Redesigning a nanobody against a Pandoraea DUF1653 domain-containing protein

Target sequence: MLSNVPVSSAESTPEIEAFRPGVYRHYKGNCYLALGIARADETDEPVVVYTRLYPREGLPMSTRLLRIWNEPVMTDDGPVARFTYIGHTTPAA

Starting nanobody: QLQLVESGGGLVQAGGSMRLSCAASRNTLNYLVGWHRQAPGKQRELVAKIFGDDTDIADSVKGRFTISRDNTKNTVYLQMNSLKVEDTAVYYCAAARVGLTQAYWGQGTQVTVSS

Predicted complex (target, then binder):
């Protein structure tokens, strides 16, 4: 279920409304589950709350500014999405 | 839709200079724009990129190449100095809009550096 801000539509942006919770592939190959959008309390900026879907030491959950989540990355093979939506399941290992 | 057209390539002697142009069909201020190249038998590689006034140049050409833009002409330039034979390649312009992930590519322009 997508989380909506319980305020007037003036506080909602097209980027927030277009965001899809679910499984994303980072351009370096690892997968993450995006839980939704939160408001950063100190800055009032929207952040994606997400968790890694691979084993690694340390805290598994992180936040990333929504605008950075959506930024393209310029690679040797051209521009690619930083995170690509792939649905609600990870690809088989 | 964004259209990109590269121009300015050709034959140049080693040690020479050349400027490539990437003409866009509209303003690219909100786009990450990059120059790539692909030499025969090699993989494509990023050479330089620009977003707004922020530029980044690949280590292999740092100090010899620079990237710039002229927003009145919707054009991004690659200035290539001190050219070497190994710079011989097809050079491509690529762009993607910040906030969206669709990529746009030009057709490429040939640069040939002769010894």
């Amino acid at each position: 279920m997508l989380s909506n801000v319980p305020v007037s539509s003036a506080e909602s942006t097209p980027e927030i409304e277009a965001f899809r919770p679910g499984v994303y592939r980072h351009y370096k190959g690892n997968c993450y589950l995006a839980l939704g959008i939160a408001r950063a309390d100190e800055t009032d900026e929207p952040v994606v709350v997400y968790t890694r879907l691979y084993p690694r030491e340390g805290l598994p959950m992180s936040t990333r500014l929504l605008r950075i989540w959506n930024e393209p990355v310029m690679t040797d093979d051209g521009p690619v999405a930083r995170f690509t939506y792939i649905g609600h399941t990870t690809p088989a290992a | 839709q964004l259209q990109l057209v590269e121009s300015g390539g050709g034959l140049v002697q080693a040690g020479g200079s050349m400027r490539l142009s990437c003409a866009a069909s509209r303003n690219t201020l909100n786009y990450l724009v990059g120059w790539h190249r692909q030499a025969p038998g090699k993989q494509r590689e990023l050479v330089a990129k620009i977003f707004g006034d922020d530029t980044d140049i690949a280590d292999s050409v740092k100090g010899r190449f620079t990237i710039s833009r002229d927003n009145t002409k919707n054009t991004v330039y690659l200035q290539m100095n001190s050219l070497k034979v190994e710079d011989t390649a097809v050079y491509y312009c690529a762009a993607a809009r910040v906030g969206l992930t669709q990529a746009y590519w030009g057709q490429g322009t040939q640069v040939t550096v002769s010894s």

The site on this DUF1653 protein ran from Asn70, in a helix, along a loop from Glu71 to Ala81. In the starting nanobody, Leu32 lay against target Pro72, Val73 and Met74. Framework residues His36 and Leu46 also touched Met74 and hydrogen-bonded to target Thr75 and Asp76, respectively, while Trp105 covered target Asp77 and Gly78. Numbering is sequential along each chain and follows no antibody scheme.

Structures and binding effects were computed, not measured, with a model scoring each interface. Every round changed the best nanobody so far, called the template.

Round 1 changed Thr101 to Leu in CDR3, where the threonine rested against target Ala81. Predicted affinity held steady, and the change was dropped. Leucine met the same alanine, so its extra hydrophobic bulk apparently found nothing more to cover.

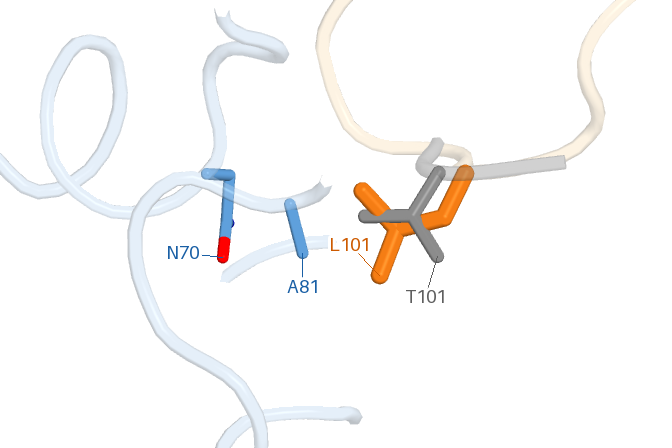
Thr101 to Leu, with the old side chain in gray, the new one in orange, and target Asn70 and Ala81 in blue. Here and below, any dashes link polar atoms that lie close in one sampled model; some don't hold up in repeat predictions, and the text doesn't count them.

Round 2 changed Ala96 to Met, at a CDR3 position touching target Pro72 and Pro79. Predicted affinity rose sharply, and this became the template. Methionine kept both prolines and also reached Val80, suggesting that its long, flexible, nonpolar chain filled space that alanine left empty.

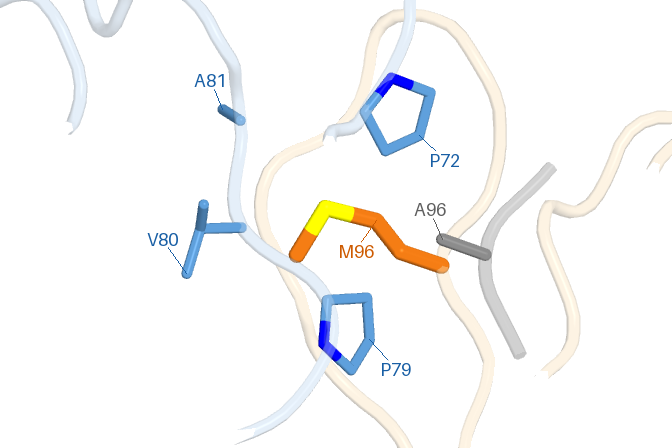
Ala96 to Met, with target Pro72, Pro79, Val80 and Ala81.

Round 3 changed Phe51 to Leu in CDR2, where the ring only grazed target Glu71. The variant ranked higher and was carried forward. Leucine made fuller contact with Glu71, perhaps because a smaller, branched side chain fitted more easily along the glutamate's methylene groups.

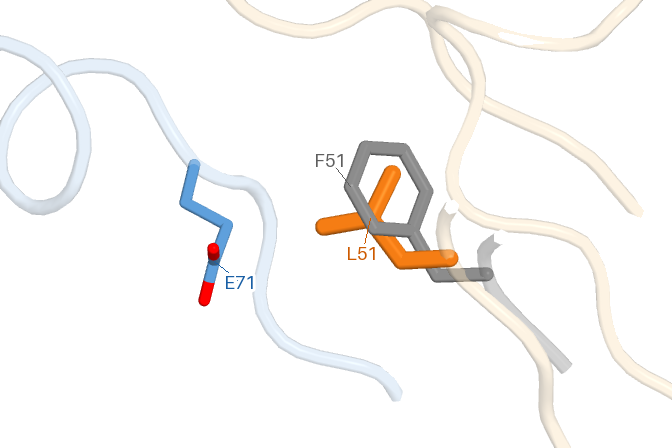
Phe51 to Leu, beside target Glu71.

Round 4 changed Met96 to Phe, replacing the side chain that spanned target Pro72, Pro79 and Val80. This was predicted to diminish binding greatly, so methionine stayed. The nanobody could not be placed reliably, leaving its contacts unknown, though a rigid ring may have been too wide for the space.

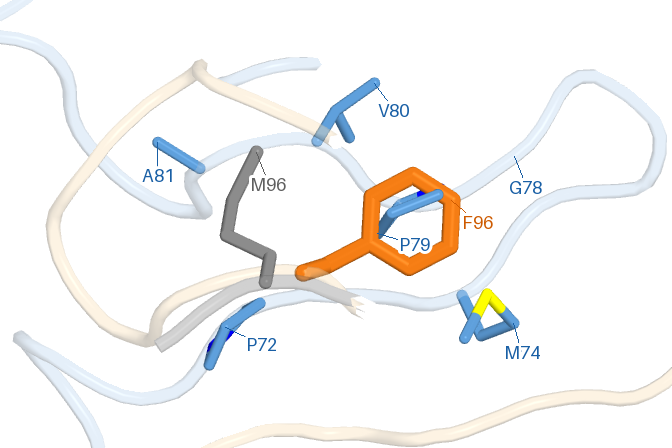
Met96 to Phe laid onto the template's pose, with target Pro72, Met74, Pro79 and Val80.

Round 5 changed Asp54 to Ser, at a CDR2 position with no consistent target contact. It ranked about level, and aspartate was retained. Serine did not engage the target either, which probably explains why losing the charge mattered little.

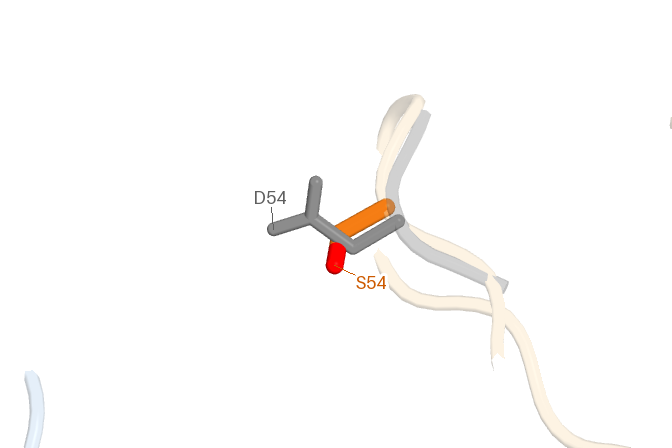
Asp54 to Ser, with no target residue near enough to draw.

Round 6 combined Lys49 to Thr in CDR2 with Gly99 to Pro in CDR3. The lysine lay along target Met74, and the glycine shared a backbone hydrogen bond with target Asn70. The pair was far inferior by the score and was discarded. Thr49 still touched Met74, but the hydrogen bond disappeared, and binder Leu51 and Val98 lost Glu71 and Asn70, respectively. Proline lacks an amide hydrogen and restricts the backbone, so it may have distorted CDR3, although neither change was tested alone.

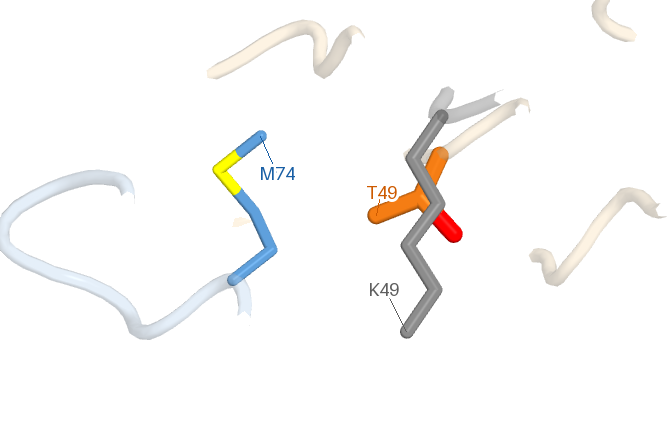
Lys49 to Thr, beside target Met74.

Round 7 changed Met96 to Val, at the contact with target Pro72, Pro79 and Val80. Predicted affinity fell steeply, and the template stood. Valine kept the prolines but missed Val80, while binder Ala94 parted from Pro79 and Val98 from Asn70. Hydrophobicity without methionine's reach seemed insufficient.

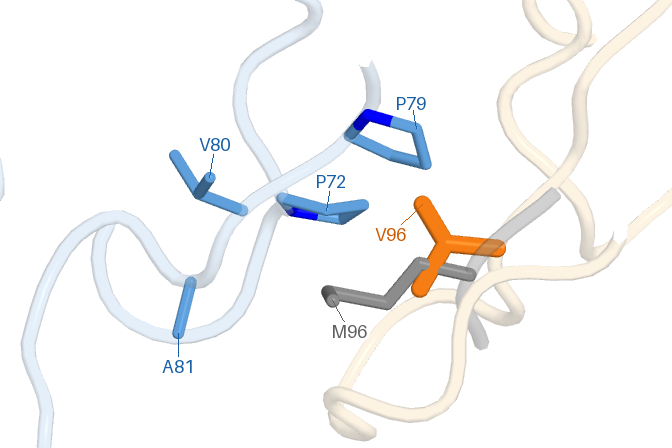
Met96 to Val, with target Pro72, Pro79, Val80 and Ala81.

Round 8 changed Val98 to Arg in CDR3, where valine touched target Asn70 and Pro72. Predicted binding was essentially unchanged, so valine remained. Arginine formed a salt bridge with target Glu71 and a hydrogen bond to the backbone of Arg67. These may only have repaid the lost packing and the cost of desolvating and ordering a long, charged side chain.

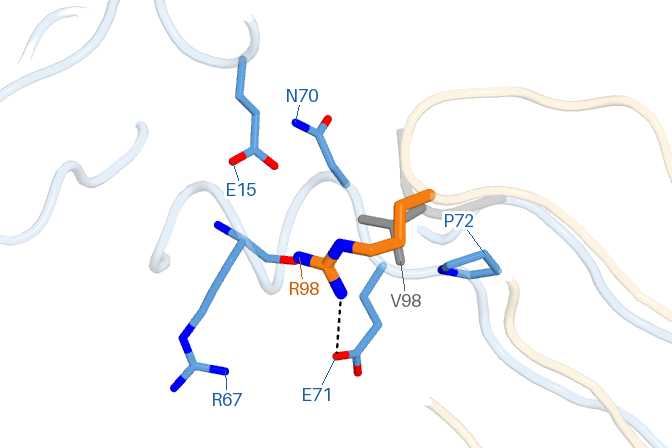
Val98 to Arg, with target Arg67, Asn70, Glu71 and Pro72.

Round 9 changed Lys49 to Leu, next to target Met74. The variant ranked lower and was set aside. Leucine still met Met74, so the contacts did not explain the loss; possibly its branched shape suited that surface less well.

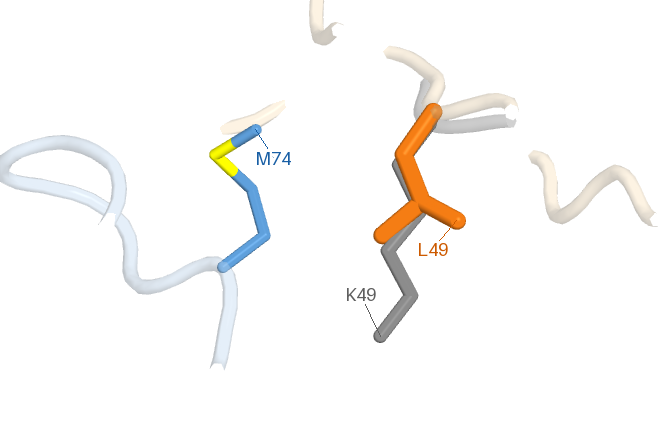
Lys49 to Leu, beside target Met74.

Round 10 changed Val98 to Met, at the position adjoining target Asn70 and Pro72. It was comparable by the score and was not adopted. Methionine leaned on Glu71 instead, apparently trading one patch for another of similar value.

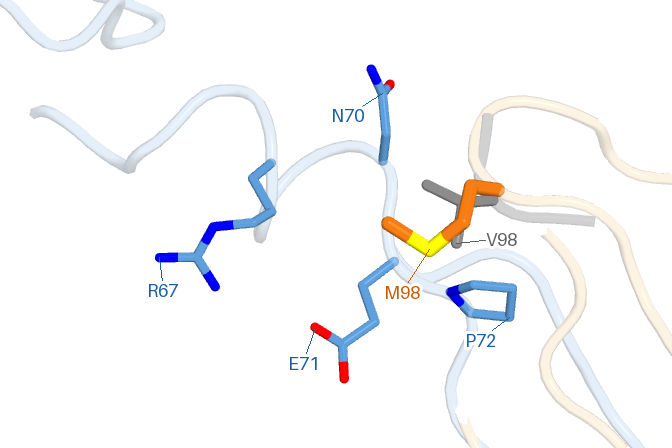
Val98 to Met, with target Arg67, Asn70, Glu71 and Pro72.

Round 11 changed Ala94 to Met at the base of CDR3, where alanine sat against target Pro79. Predicted affinity fell a long way, and alanine was kept. No dependable model of the complex emerged. With the proline already within a methyl group's reach, there was probably no room for a long side chain.

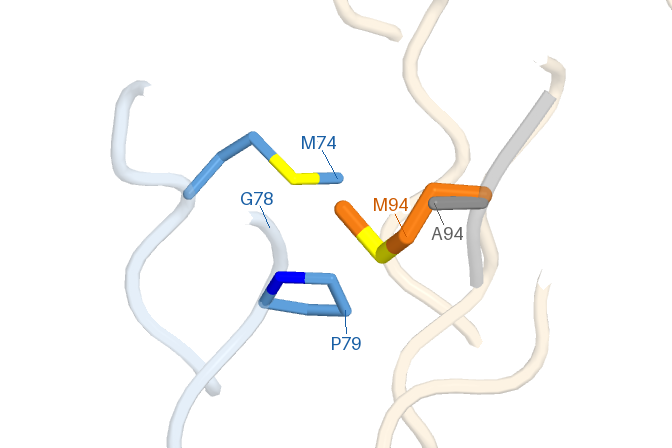
Ala94 to Met laid onto the template's pose, with target Met74, Gly78 and Pro79.

Round 12 changed Met96 to Ala, restoring the starting residue where methionine touched target Pro72, Pro79 and Val80. The reversion ranked far lower and was dropped. Alanine reached only the prolines, and binder His36 and Ala94 lost Gly78 and Pro79, respectively. Methionine therefore seemed to help seat neighboring residues as well as fill space.

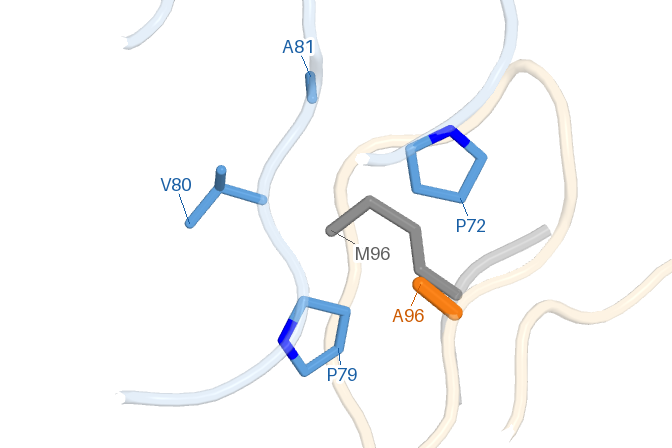
Met96 to Ala, with target Pro72, Pro79, Val80 and Ala81.

Round 13 paired Met96 to Phe with Thr101 to Ala. The methionine contacted target Pro72, Pro79 and Val80, and the threonine target Ala81. Together the changes were predicted to diminish binding severely, and neither was kept. The binding geometry was uncertain. Phe96 alone had done much the same in round 4, making it the likely cause.

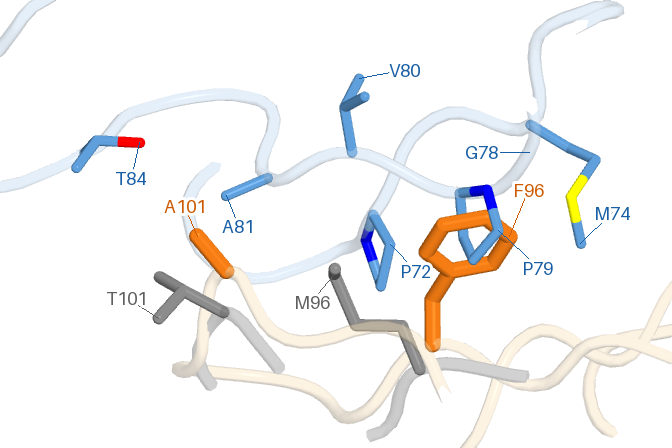
Met96 to Phe and Thr101 to Ala laid onto the template's pose, with target Pro72, Pro79, Val80 and Ala81.

Round 14 changed Ala94 to Phe and Ala103 to Val, both CDR3 positions bordering target Pro79. The variant was far inferior by the score, leaving the template in place. The nanobody docked differently, with Phe94 against Pro72 and Val103 against Pro72, Pro79 and Val80. Added bulk may have prevented the original fit, but the two effects could not be separated.

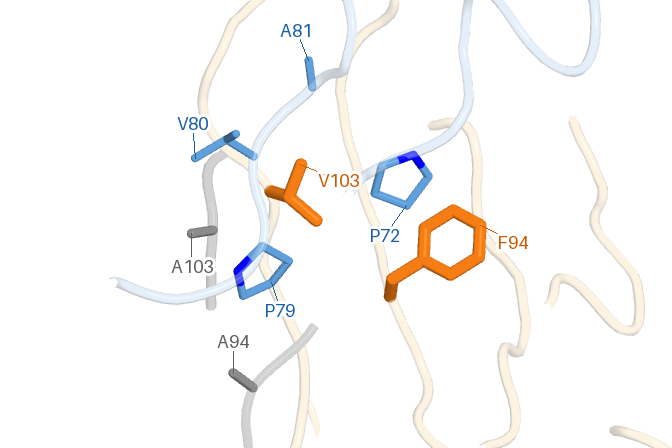
Ala94 to Phe and Ala103 to Val, with target Pro72, Pro79, Val80 and Ala81.

Round 15 combined Met96 to Val with Val98 to Thr. Both old residues touched target Pro72, with Met96 also reaching Pro79 and Val80, and Val98 reaching Asn70. Predicted affinity fell heavily, and the pair was rejected. Val96 held only the prolines, Thr98 merely brushed Pro72, binder Leu51 left Glu71, and Gly99 lost its hydrogen bond to Asn70. Given round 7, shortening residue 96 could have sufficed to cause the fall.

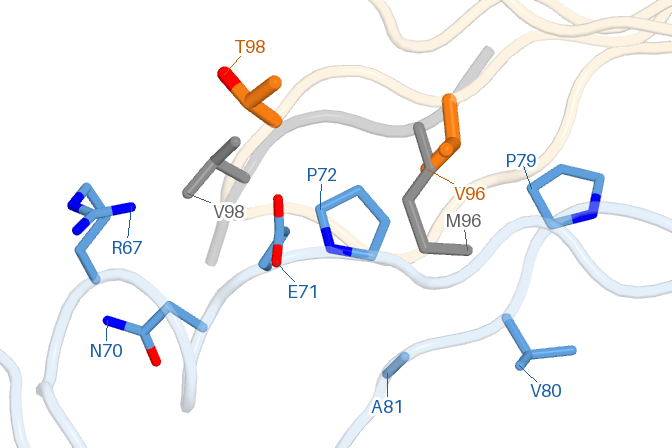
Met96 to Val and Val98 to Thr, with target Asn70, Glu71, Pro72, Pro79 and Val80.

Round 16 changed Lys49 to His, at the contact with target Met74. The ranking hardly moved, and lysine stayed. Histidine preserved the contact, hinting, alongside the leucine result, that this position suited side chains with some polar character.

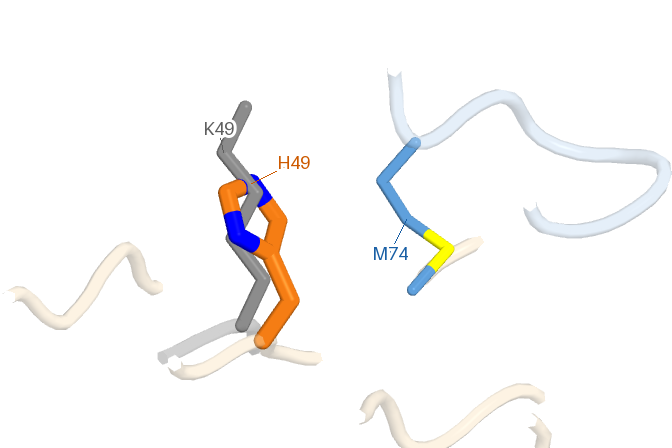
Lys49 to His, beside target Met74.

Round 17 changed Leu29 to Phe in CDR1 and Leu100 to Gly in CDR3. Leu29 had no lasting target contact, and Leu100 only skimmed target Ala81. The pair was predicted to boost binding and became the template. Phe29 stayed off the target and Gly100 remained marginal to Ala81, so the contacts offered no explanation. An effect on loop shape was possible, but neither change could be credited alone.

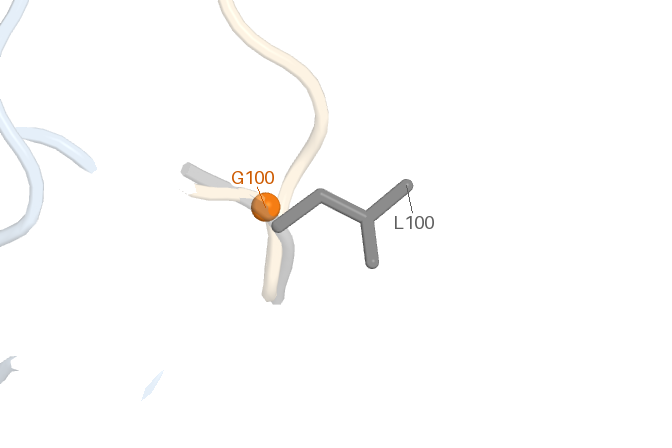
Leu100 to Gly, with no target residue near enough to draw.

Round 18 changed Phe29 to Ile, where the ring made no regular contact with the target. Predicted affinity stayed about the same, and phenylalanine was retained. Isoleucine also lay outside the interface, suggesting that an aromatic ring was not essential there.

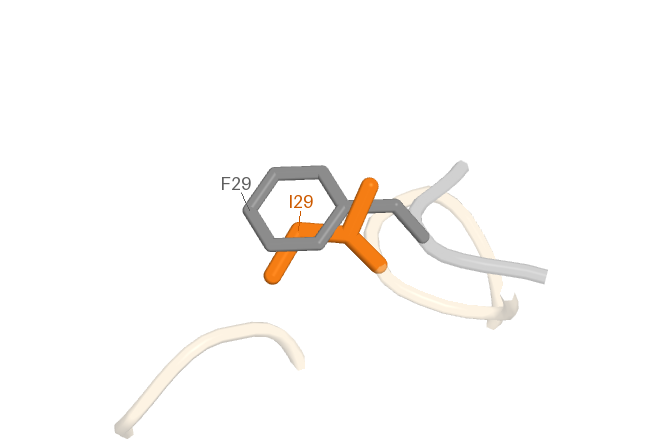
Phe29 to Ile, with no target residue near enough to draw.

The best design came from round 17 and carried Leu29 to Phe, Phe51 to Leu, Ala96 to Met and Leu100 to Gly. It ranked far higher than the start, with a confidently predicted interface.

Final nanobody: QLQLVESGGGLVQAGGSMRLSCAASRNTFNYLVGWHRQAPGKQRELVAKILGDDTDIADSVKGRFTISRDNTKNTVYLQMNSLKVEDTAVYYCAAMRVGGTQAYWGQGTQVTVSS

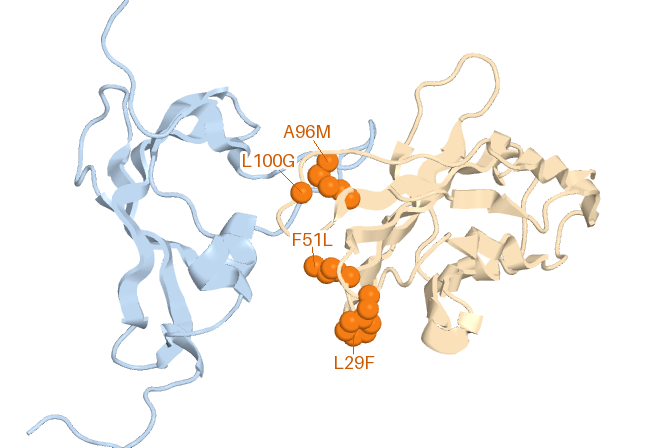
The final complex, with the target in pale blue, the nanobody in pale orange and side chains that differ from the start as orange spheres.

Overall, the predictions favored a close fit along the target's loop. On the binder, that meant long, flexible Met96 against target Pro72, Pro79 and Val80, with small alanines at 94 and 103 beside Pro79. Leu32, His36, Leu46 and Lys49 surrounded target Met74, Trp105 covered Asp77 and Gly78, leucine was preferred to phenylalanine at 51 beside Glu71, and Gly99 supplied a backbone hydrogen bond to Asn70. Binder position 49 also accepted histidine, positions 29, 54, 98 and 101 tolerated the single changes tried, and Gly100 was favored as part of a pair. The predictions argued against short or aromatic residues at 96, bulk at 94, leucine at 49 and, less certainly, proline at 99.